# Minibinder variants against LYR motif-containing protein 4

The target was LYR motif-containing protein 4 from Teleostei.

Target sequence: MASCSRAQVISLYRMLMKESKKFPSYNYRTYALRRVKDGFRENLHVDNPRTLDLLINQARENLAVIKRQVSIGHLYSAQRTVVEKEPHL

Starting binder: PPLSDMTGEQELRREYGSEEGFLEAMDRSVEAATPTLFELAMLAVAEPGMSDEEIRRRAEVFIDEMMREFDQ

The predicted pose of the binder on its target:
Amino acid sequence: MASCSRAQVISLYRMLMKESKKFPSYNYRTYALRRVKDGFRENLHVDNPRTLDLLINQARENLAVIKRQVSIGHLYSAQRTVVEKEPHL
Amino acid sequence: PPLSDMTGEQELRREYGSEEGFLEAMDRSVEAATPTLFELAMLAVAEPGMSDEEIRRRAEVFIDEMMREFDQ
């Protein structure tokens, strides 16, 4: 069996959570984080495991999509809520 | 295309059509990522001869522990 280490899964999960926590609105961020946790609970009937290479590529593509969404969200939020640009230290 | 010269609202509307479209796209993106990670977790815990049910059970335990450790 092609091995995927627990460390690799943890790394991908951390990247997913790190990106999801970057959504600029409390509501978007809270929803995304809850959706991740609910998504794992909903996967009890996943069957037909695919190859390791295919899954890794999918995980990276999923992250890339989320990273772009976060970037656009930040552009949107920055134009609505800019309050202070410089710390005074 | 470059993002320079566009407001965040203009970029969001171009890419997703509306704020509602953005929320739907975000939901789909998050929803798509978790089955992939679950399959990877199953590969990470699987051992030769292990049944699919035992692999799923171990993957669920592994994911639960992983999420618990990430939460503060």

Every structure and binding outcome here came from computation, not experiment.

## Trial 1: phenylalanine 62 to glutamine

The starting binder was the first template. Its Phe62, in helix 3, lay against target Arg6, Val9 and Ile10. With glutamine there, predicted affinity fell sharply, and the mutation was dropped. The variant could not be placed reliably, suggesting that this patch needed a large nonpolar partner.

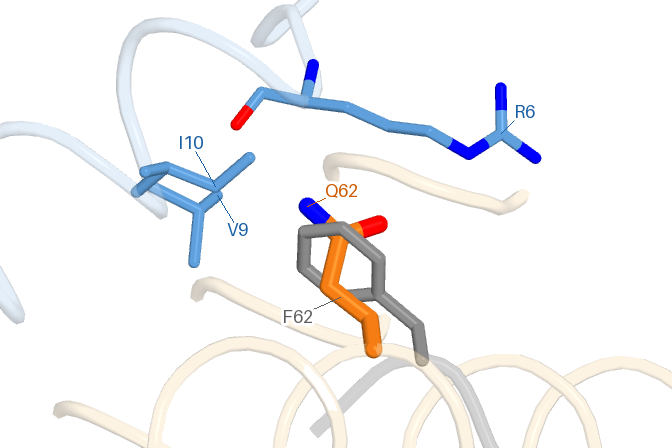
Phenylalanine 62 (gray) to glutamine (orange), overlaid on the earlier pose, with target Arg6, Val9 and Ile10 in blue. Only one of the repeated predictions is pictured each time, with dashes for its possible hydrogen bonds; the description keeps to bonds found in a majority of the models.

## Trial 2: glutamate 11 to leucine and proline 35 to alanine

Binder Glu11, in helix 1, formed a salt bridge with target Arg68 and touched Ile72, while Pro35, in helix 2, met target Asn43. The double mutant was predicted to bind more tightly and became the template. Leu11 had no consistent partner and Ala35 only grazed target Leu44, so contacts did not explain the gain. Removing proline may have steadied the helix, but neither mutation was tested alone.

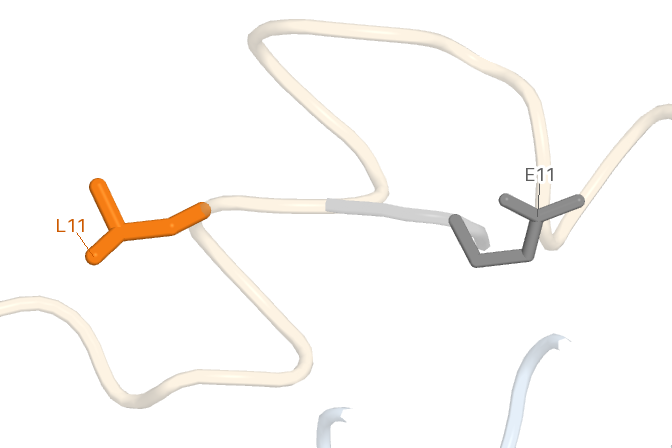
Glutamate 11 to leucine, with the old binder overlaid on the new pose and no target residue near enough to draw.

## Trial 3: aspartate 27 to tyrosine and threonine 34 to valine

In helix 2, Asp27 hydrogen-bonded to target Tyr31 and paired with Arg35, and Thr34 touched target Val36 and Phe40. Predicted affinity hardly moved, and the template stayed. Tyr27 rested on target Tyr31 without either polar link, while Val34 added target Gly39. Losses and gains may have cancelled.

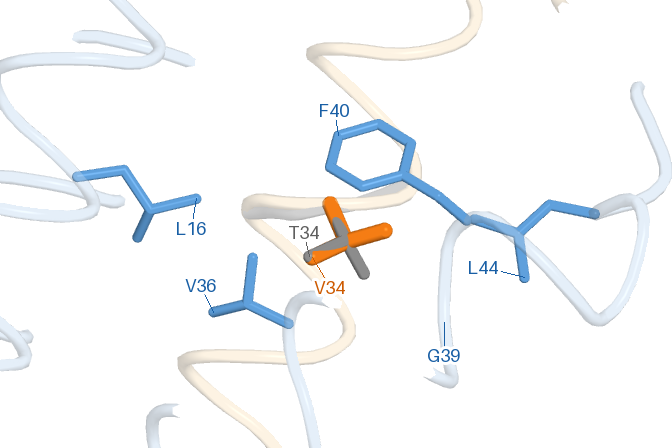
Threonine 34 to valine, near target Val36, Gly39 and Phe40.

## Trial 4: valine 30 to leucine

Binder Val30, in helix 2, sat against target Arg35 and Val36. Leucine was predicted to boost binding and was carried forward. It touched target Ala32 and Arg35, and binder Asp27 also settled against that arginine. Leucine's longer reach or greater preference for helices may have helped.

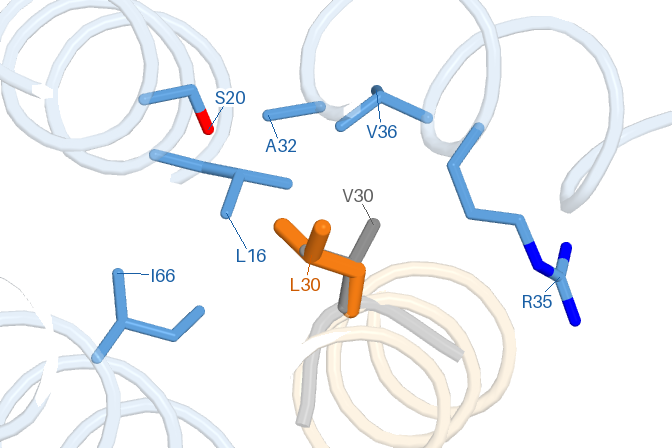
Valine 30 to leucine, among target Ala32, Arg35 and Val36.

## Trial 5: leucine 40 to proline

Further along helix 2, Leu40 nestled against target Cys4, Leu55 and Ile56. The proline variant was predicted to bind far more weakly and was set aside. No dependable model of the complex emerged. Proline lacks a backbone amide hydrogen, so it probably disrupted the helix as well as the nonpolar packing.

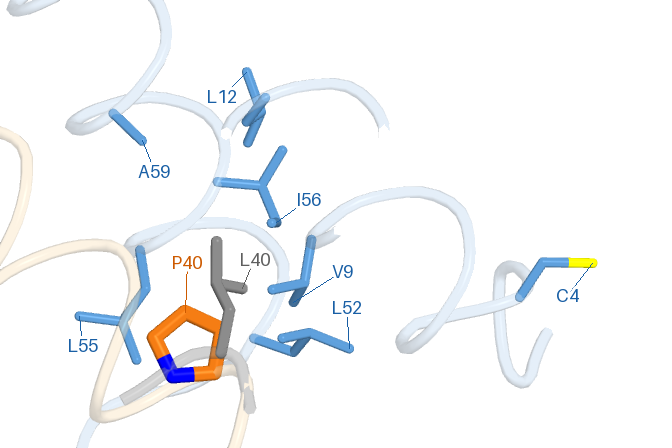
Leucine 40 to proline, with target Cys4, Leu55 and Ile56.

## Trial 6: threonine 36 to glutamine

Thr36, in binder helix 2, touched target Leu55, Gln58 and Ala59 and hydrogen-bonded to Asn62. Predicted affinity fell with glutamine, so threonine stayed. Gln36 bonded to the backbone of target Ala59 but left Leu55 and Asn62, and binder Ala32 and Ala33 also lost that asparagine. The longer side chain may have nudged the helix away.

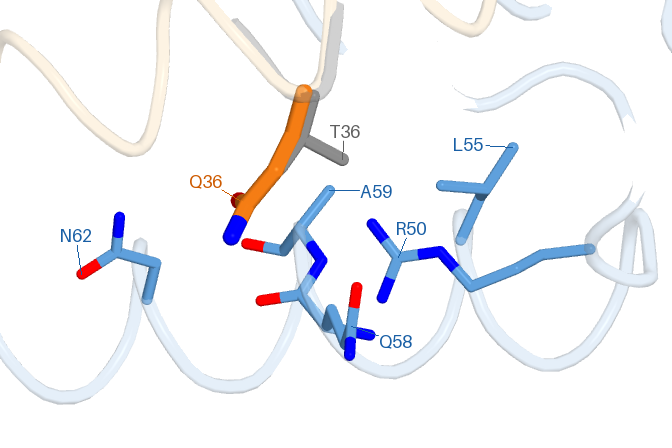
Threonine 36 to glutamine, beside target Leu55, Gln58, Ala59 and Asn62.

## Trial 7: leucine 40 to aspartate

Aspartate replaced binder Leu40, the partner of target Cys4, Leu55 and Ile56. The mutation was predicted to diminish binding and was not kept. Asp40 retained only the cysteine contact, and binder Leu43 lost target Leu52. A short, charged side chain likely suited this nonpolar patch poorly.

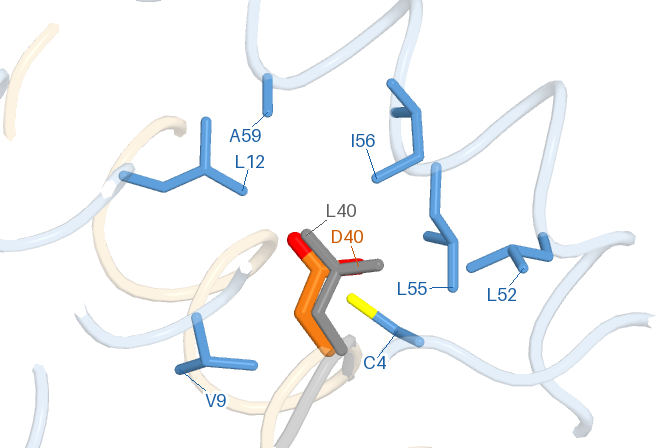
Leucine 40 to aspartate, with target Cys4, Leu52, Leu55 and Ile56.

## Trial 8: leucine 30 to isoleucine

Binder Leu30 lay against target Ala32 and Arg35. Isoleucine was predicted to bind about equally well, and leucine remained. Ile30 kept both contacts and added target Val36. Since isoleucine branches like valine, size seemed a better explanation than helix preference for leucine's earlier advantage.

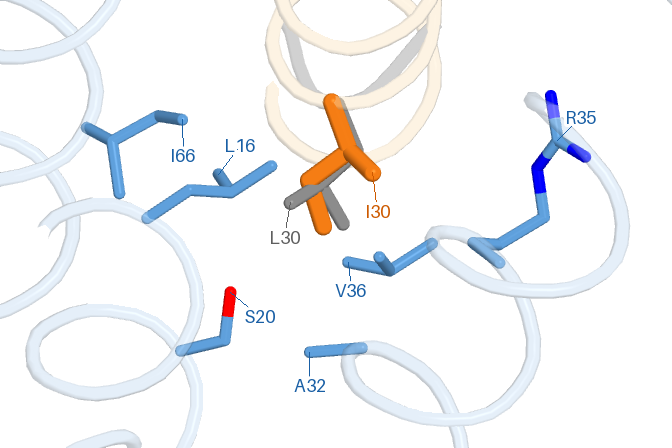
Leucine 30 to isoleucine, among target Ala32, Arg35 and Val36.

## Trial 9: leucine 3 to glutamate

Leu3, in the binder's opening loop, had no lasting contact with the target. Predicted affinity rose with glutamate, which joined the template. Glu3 formed a salt bridge with target Arg68, an attraction that apparently outweighed the approach of binder Arg14 to the same positive charge.

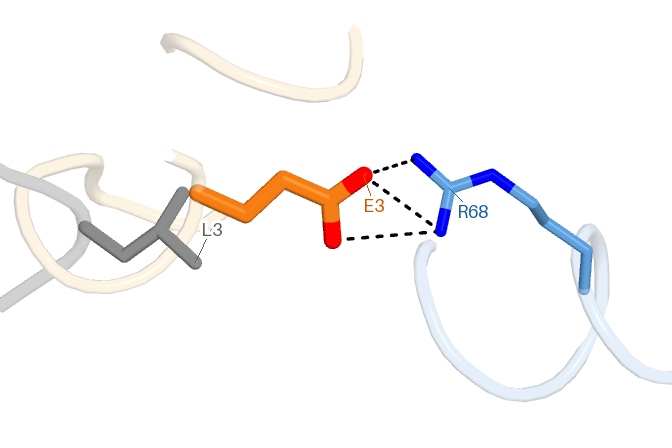
Leucine 3 to glutamate, near target Arg68.

## Trial 10: aspartate 27 to glutamate and leucine 40 to lysine

Binder Asp27 made polar links to target Tyr31 and Arg35, and Leu40 covered target Cys4, Leu55 and Ile56. Together the mutations were predicted to diminish binding, and neither was kept. Glu27 held the hydrogen bond but lost the salt bridge, while Lys40 touched target Cys4 and Leu12. Charge at position 40 was again a plausible cause, though this trial did not isolate it.

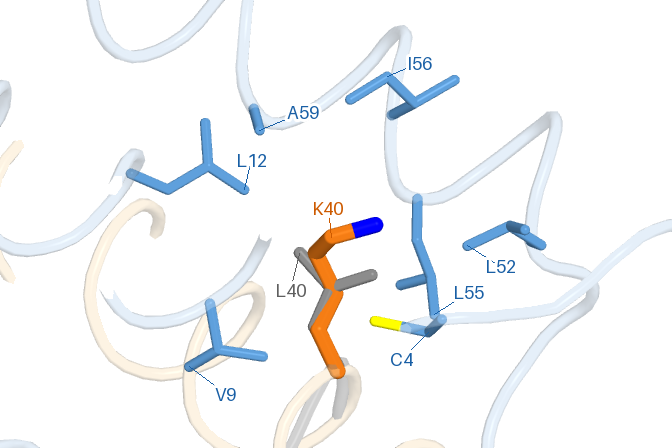
Leucine 40 to lysine, with target Cys4, Leu12, Leu55 and Ile56.

## Trial 11: leucine 30 to valine and phenylalanine 62 to leucine

Binder Leu30 met target Ala32 and Arg35, and Phe62 met target Arg6, Val9 and Ile10. Predicted affinity fell steeply, leaving the template unchanged. Val30 returned to target Arg35 and Val36, while Leu62 only brushed target Arg6 and Val9. Valine had already ranked below leucine at position 30, and losing the aromatic ring probably added to the cost.

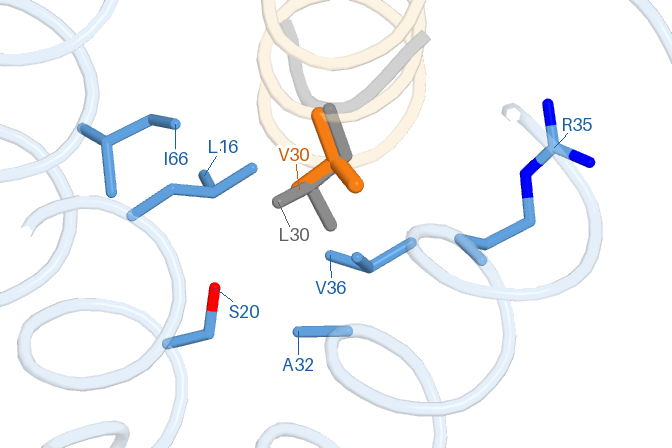
Leucine 30 to valine, among target Ala32, Arg35 and Val36.

## Trial 12: glycine 8 to glutamine

In helix 1, the backbone of Gly8 hydrogen-bonded to target Gln79. The glutamine variant was predicted to bind more weakly and was dropped. Gln8 merely skimmed target Tyr76 and Arg80. Binder Glu9 lost target Tyr76 and Gln79, and binder Glu3 lost its salt bridge, suggesting that the added bulk displaced this end of the chain.

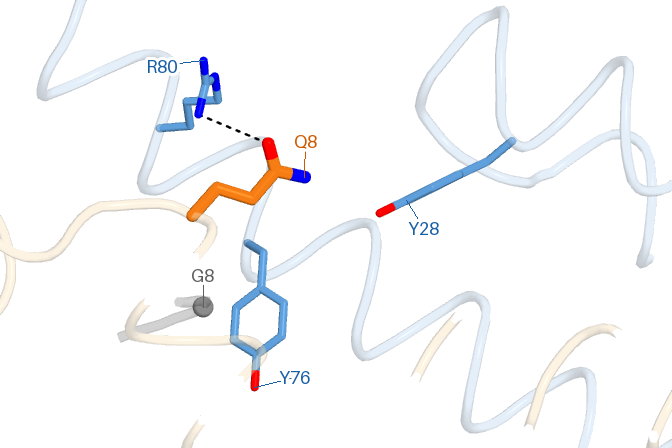
Glycine 8 to glutamine, with the old binder overlaid on the new pose, near target Tyr28, Tyr76 and Arg80.

## Trial 13: phenylalanine 38 to methionine

Phe38, in binder helix 2, touched target Asn43. Methionine left predicted affinity about level and was not adopted. Met38 reached target Phe40, Asn43 and Leu44, so a flexible nonpolar chain seemed an adequate substitute for the ring.

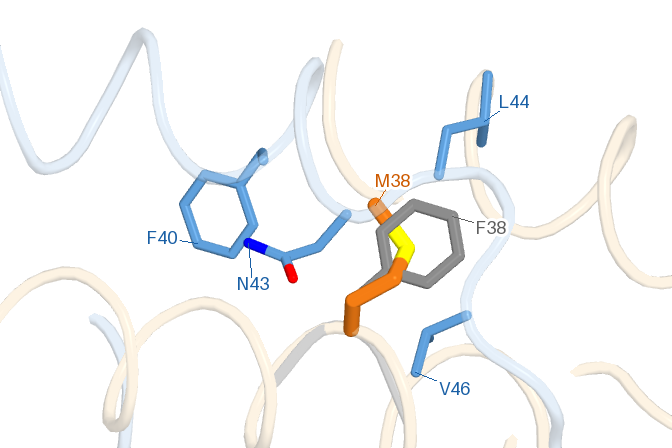
Phenylalanine 38 to methionine, beside target Phe40, Asn43 and Leu44.

## Trial 14: serine 29 to tyrosine

Binder Ser29, in helix 2, hydrogen-bonded to target Gln69. Tyrosine made little difference to predicted binding, so serine stayed. Tyr29 lay across target Val65, Ile66 and Gln69, but binder Glu19 and Ala25 lost hydrogen bonds, perhaps offsetting the new packing.

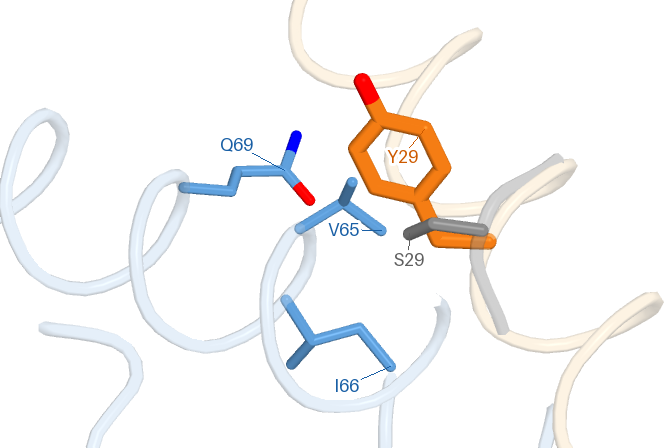
Serine 29 to tyrosine, with target Val65, Ile66 and Gln69.

## Trial 15: leucine 43 to histidine

Late in helix 2, Leu43 rested on target Pro49, Leu52 and Leu55. The histidine variant was predicted to bind more tightly and became the template. His43 kept target Leu52 and hydrogen-bonded to the backbone of Arg50. Its polar ring likely suited this boundary between a loop and a nonpolar patch.

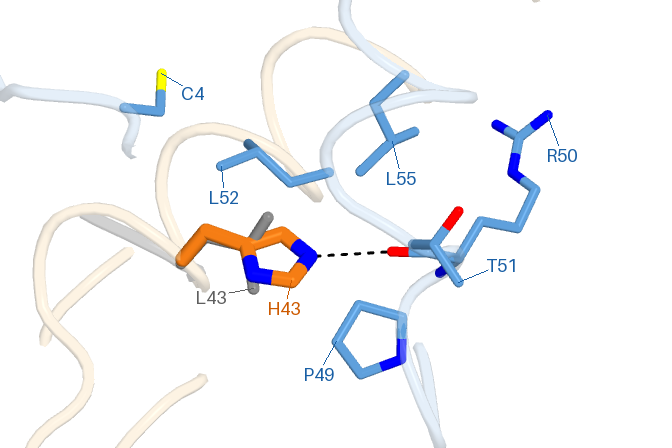
Leucine 43 to histidine, near target Pro49, Arg50, Leu52 and Leu55.

## Trial 16: threonine 36 to valine

Binder Thr36 touched target Leu55, Gln58 and Ala59 and hydrogen-bonded to Asn62. Predicted affinity held steady with valine, and the template stood. Val36 preserved the packing without the hydrogen bond, suggesting that glutamine had suffered mainly from its shape.

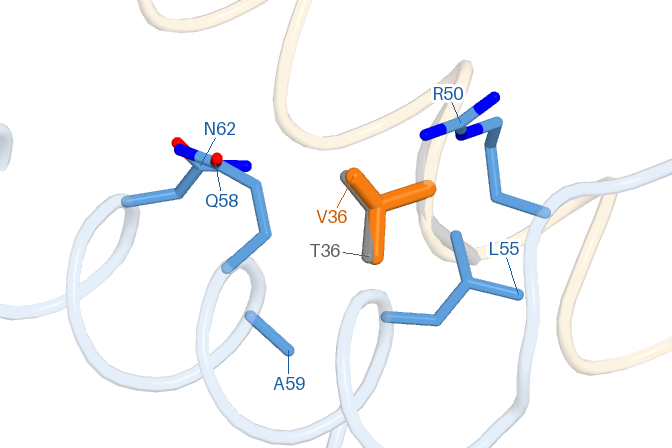
Threonine 36 to valine, beside target Leu55, Gln58, Ala59 and Asn62.

## Trial 17: glutamate 39 to isoleucine

Glu39, in binder helix 2, touched target Val46, Pro49 and Leu55 and held Arg50 by a salt bridge and a bond to its backbone. Isoleucine was predicted to diminish binding and was discarded. Ile39 met target Val46, Asn48 and Leu55, but both polar links vanished and binder Met42 lost its loop contacts. Glutamate probably anchored that target loop.

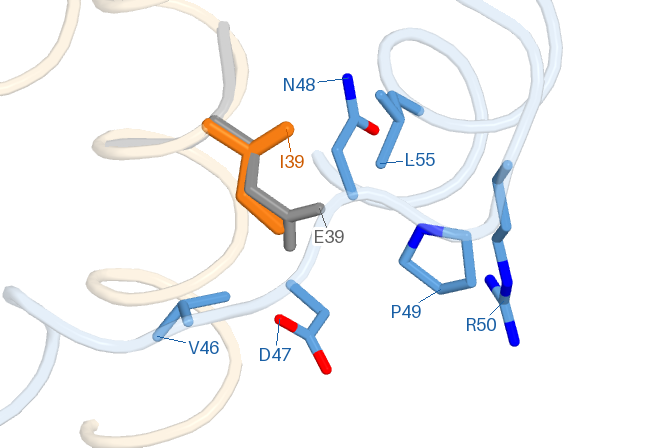
Glutamate 39 to isoleucine, with target Val46, Asn48, Pro49, Arg50 and Leu55.

## Trial 18: glutamate 9 to methionine and aspartate 52 to asparagine

Glu9, in helix 1, touched target Tyr76 and bonded through its backbone to Gln79. Asp52, in helix 3, had no regular target partner. Predicted affinity was essentially unchanged, and neither mutation was kept. Met9 preserved both interactions and Asn52 bonded to the backbone of target Asp47, while binder Glu39 lost target Val46, possibly an even trade.

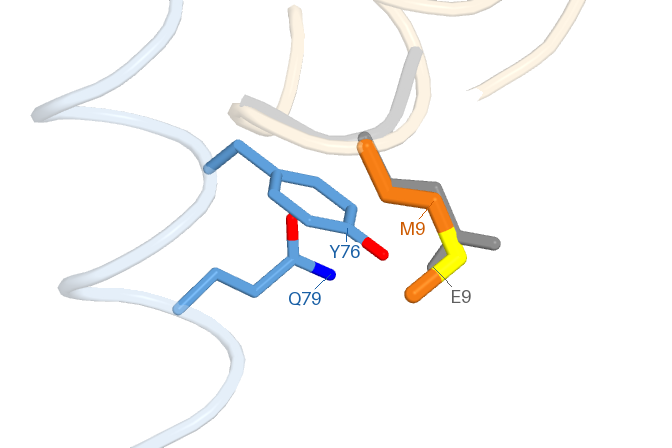
Glutamate 9 to methionine, near target Tyr76 and Gln79.

## The final design

The best design was the template from trial 15. It carried leucine 3 to glutamate, glutamate 11 to leucine, valine 30 to leucine, proline 35 to alanine and leucine 43 to histidine. It was predicted to bind far more tightly than the start, with a confidently modelled interface.

Final binder: PPESDMTGEQLLRREYGSEEGFLEAMDRSLEAATATLFELAMHAVAEPGMSDEEIRRRAEVFIDEMMREFDQ

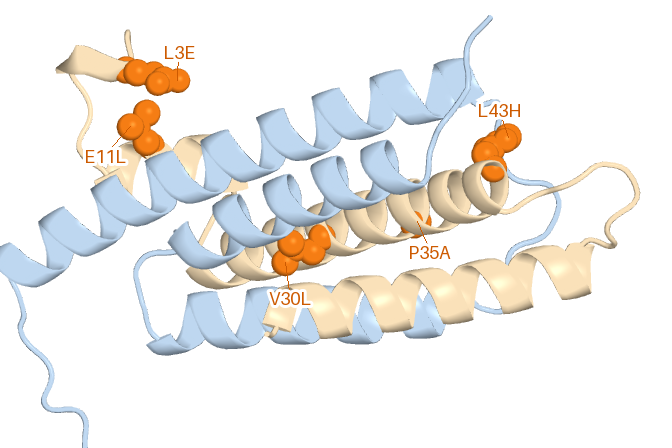
The final complex, with the target pale blue, the binder pale orange and the mutated side chains as orange spheres.

## What the predictions favored

Nonpolar anchors appeared to carry the interface, notably binder Phe62 against target Arg6, Val9 and Ile10, and binder Leu40 against target Cys4, Leu55 and Ile56. In the binder, the predictions favored leucine or isoleucine over valine at position 30, and compact threonine or valine at 36. Positions 29 and 38 tolerated the substitutions tried, without benefit from added contacts.

They also favored specific polar partners: binder Glu3 for target Arg68, Glu39 for target Arg50, and His43 for that arginine's backbone. Binder Leu11 and Ala35 were supported only as a pair.

The predictions argued against proline or charge at binder position 40, losing the ring at 62, glutamine at 8 or 36, and trading the acid at 39 for a nonpolar side chain.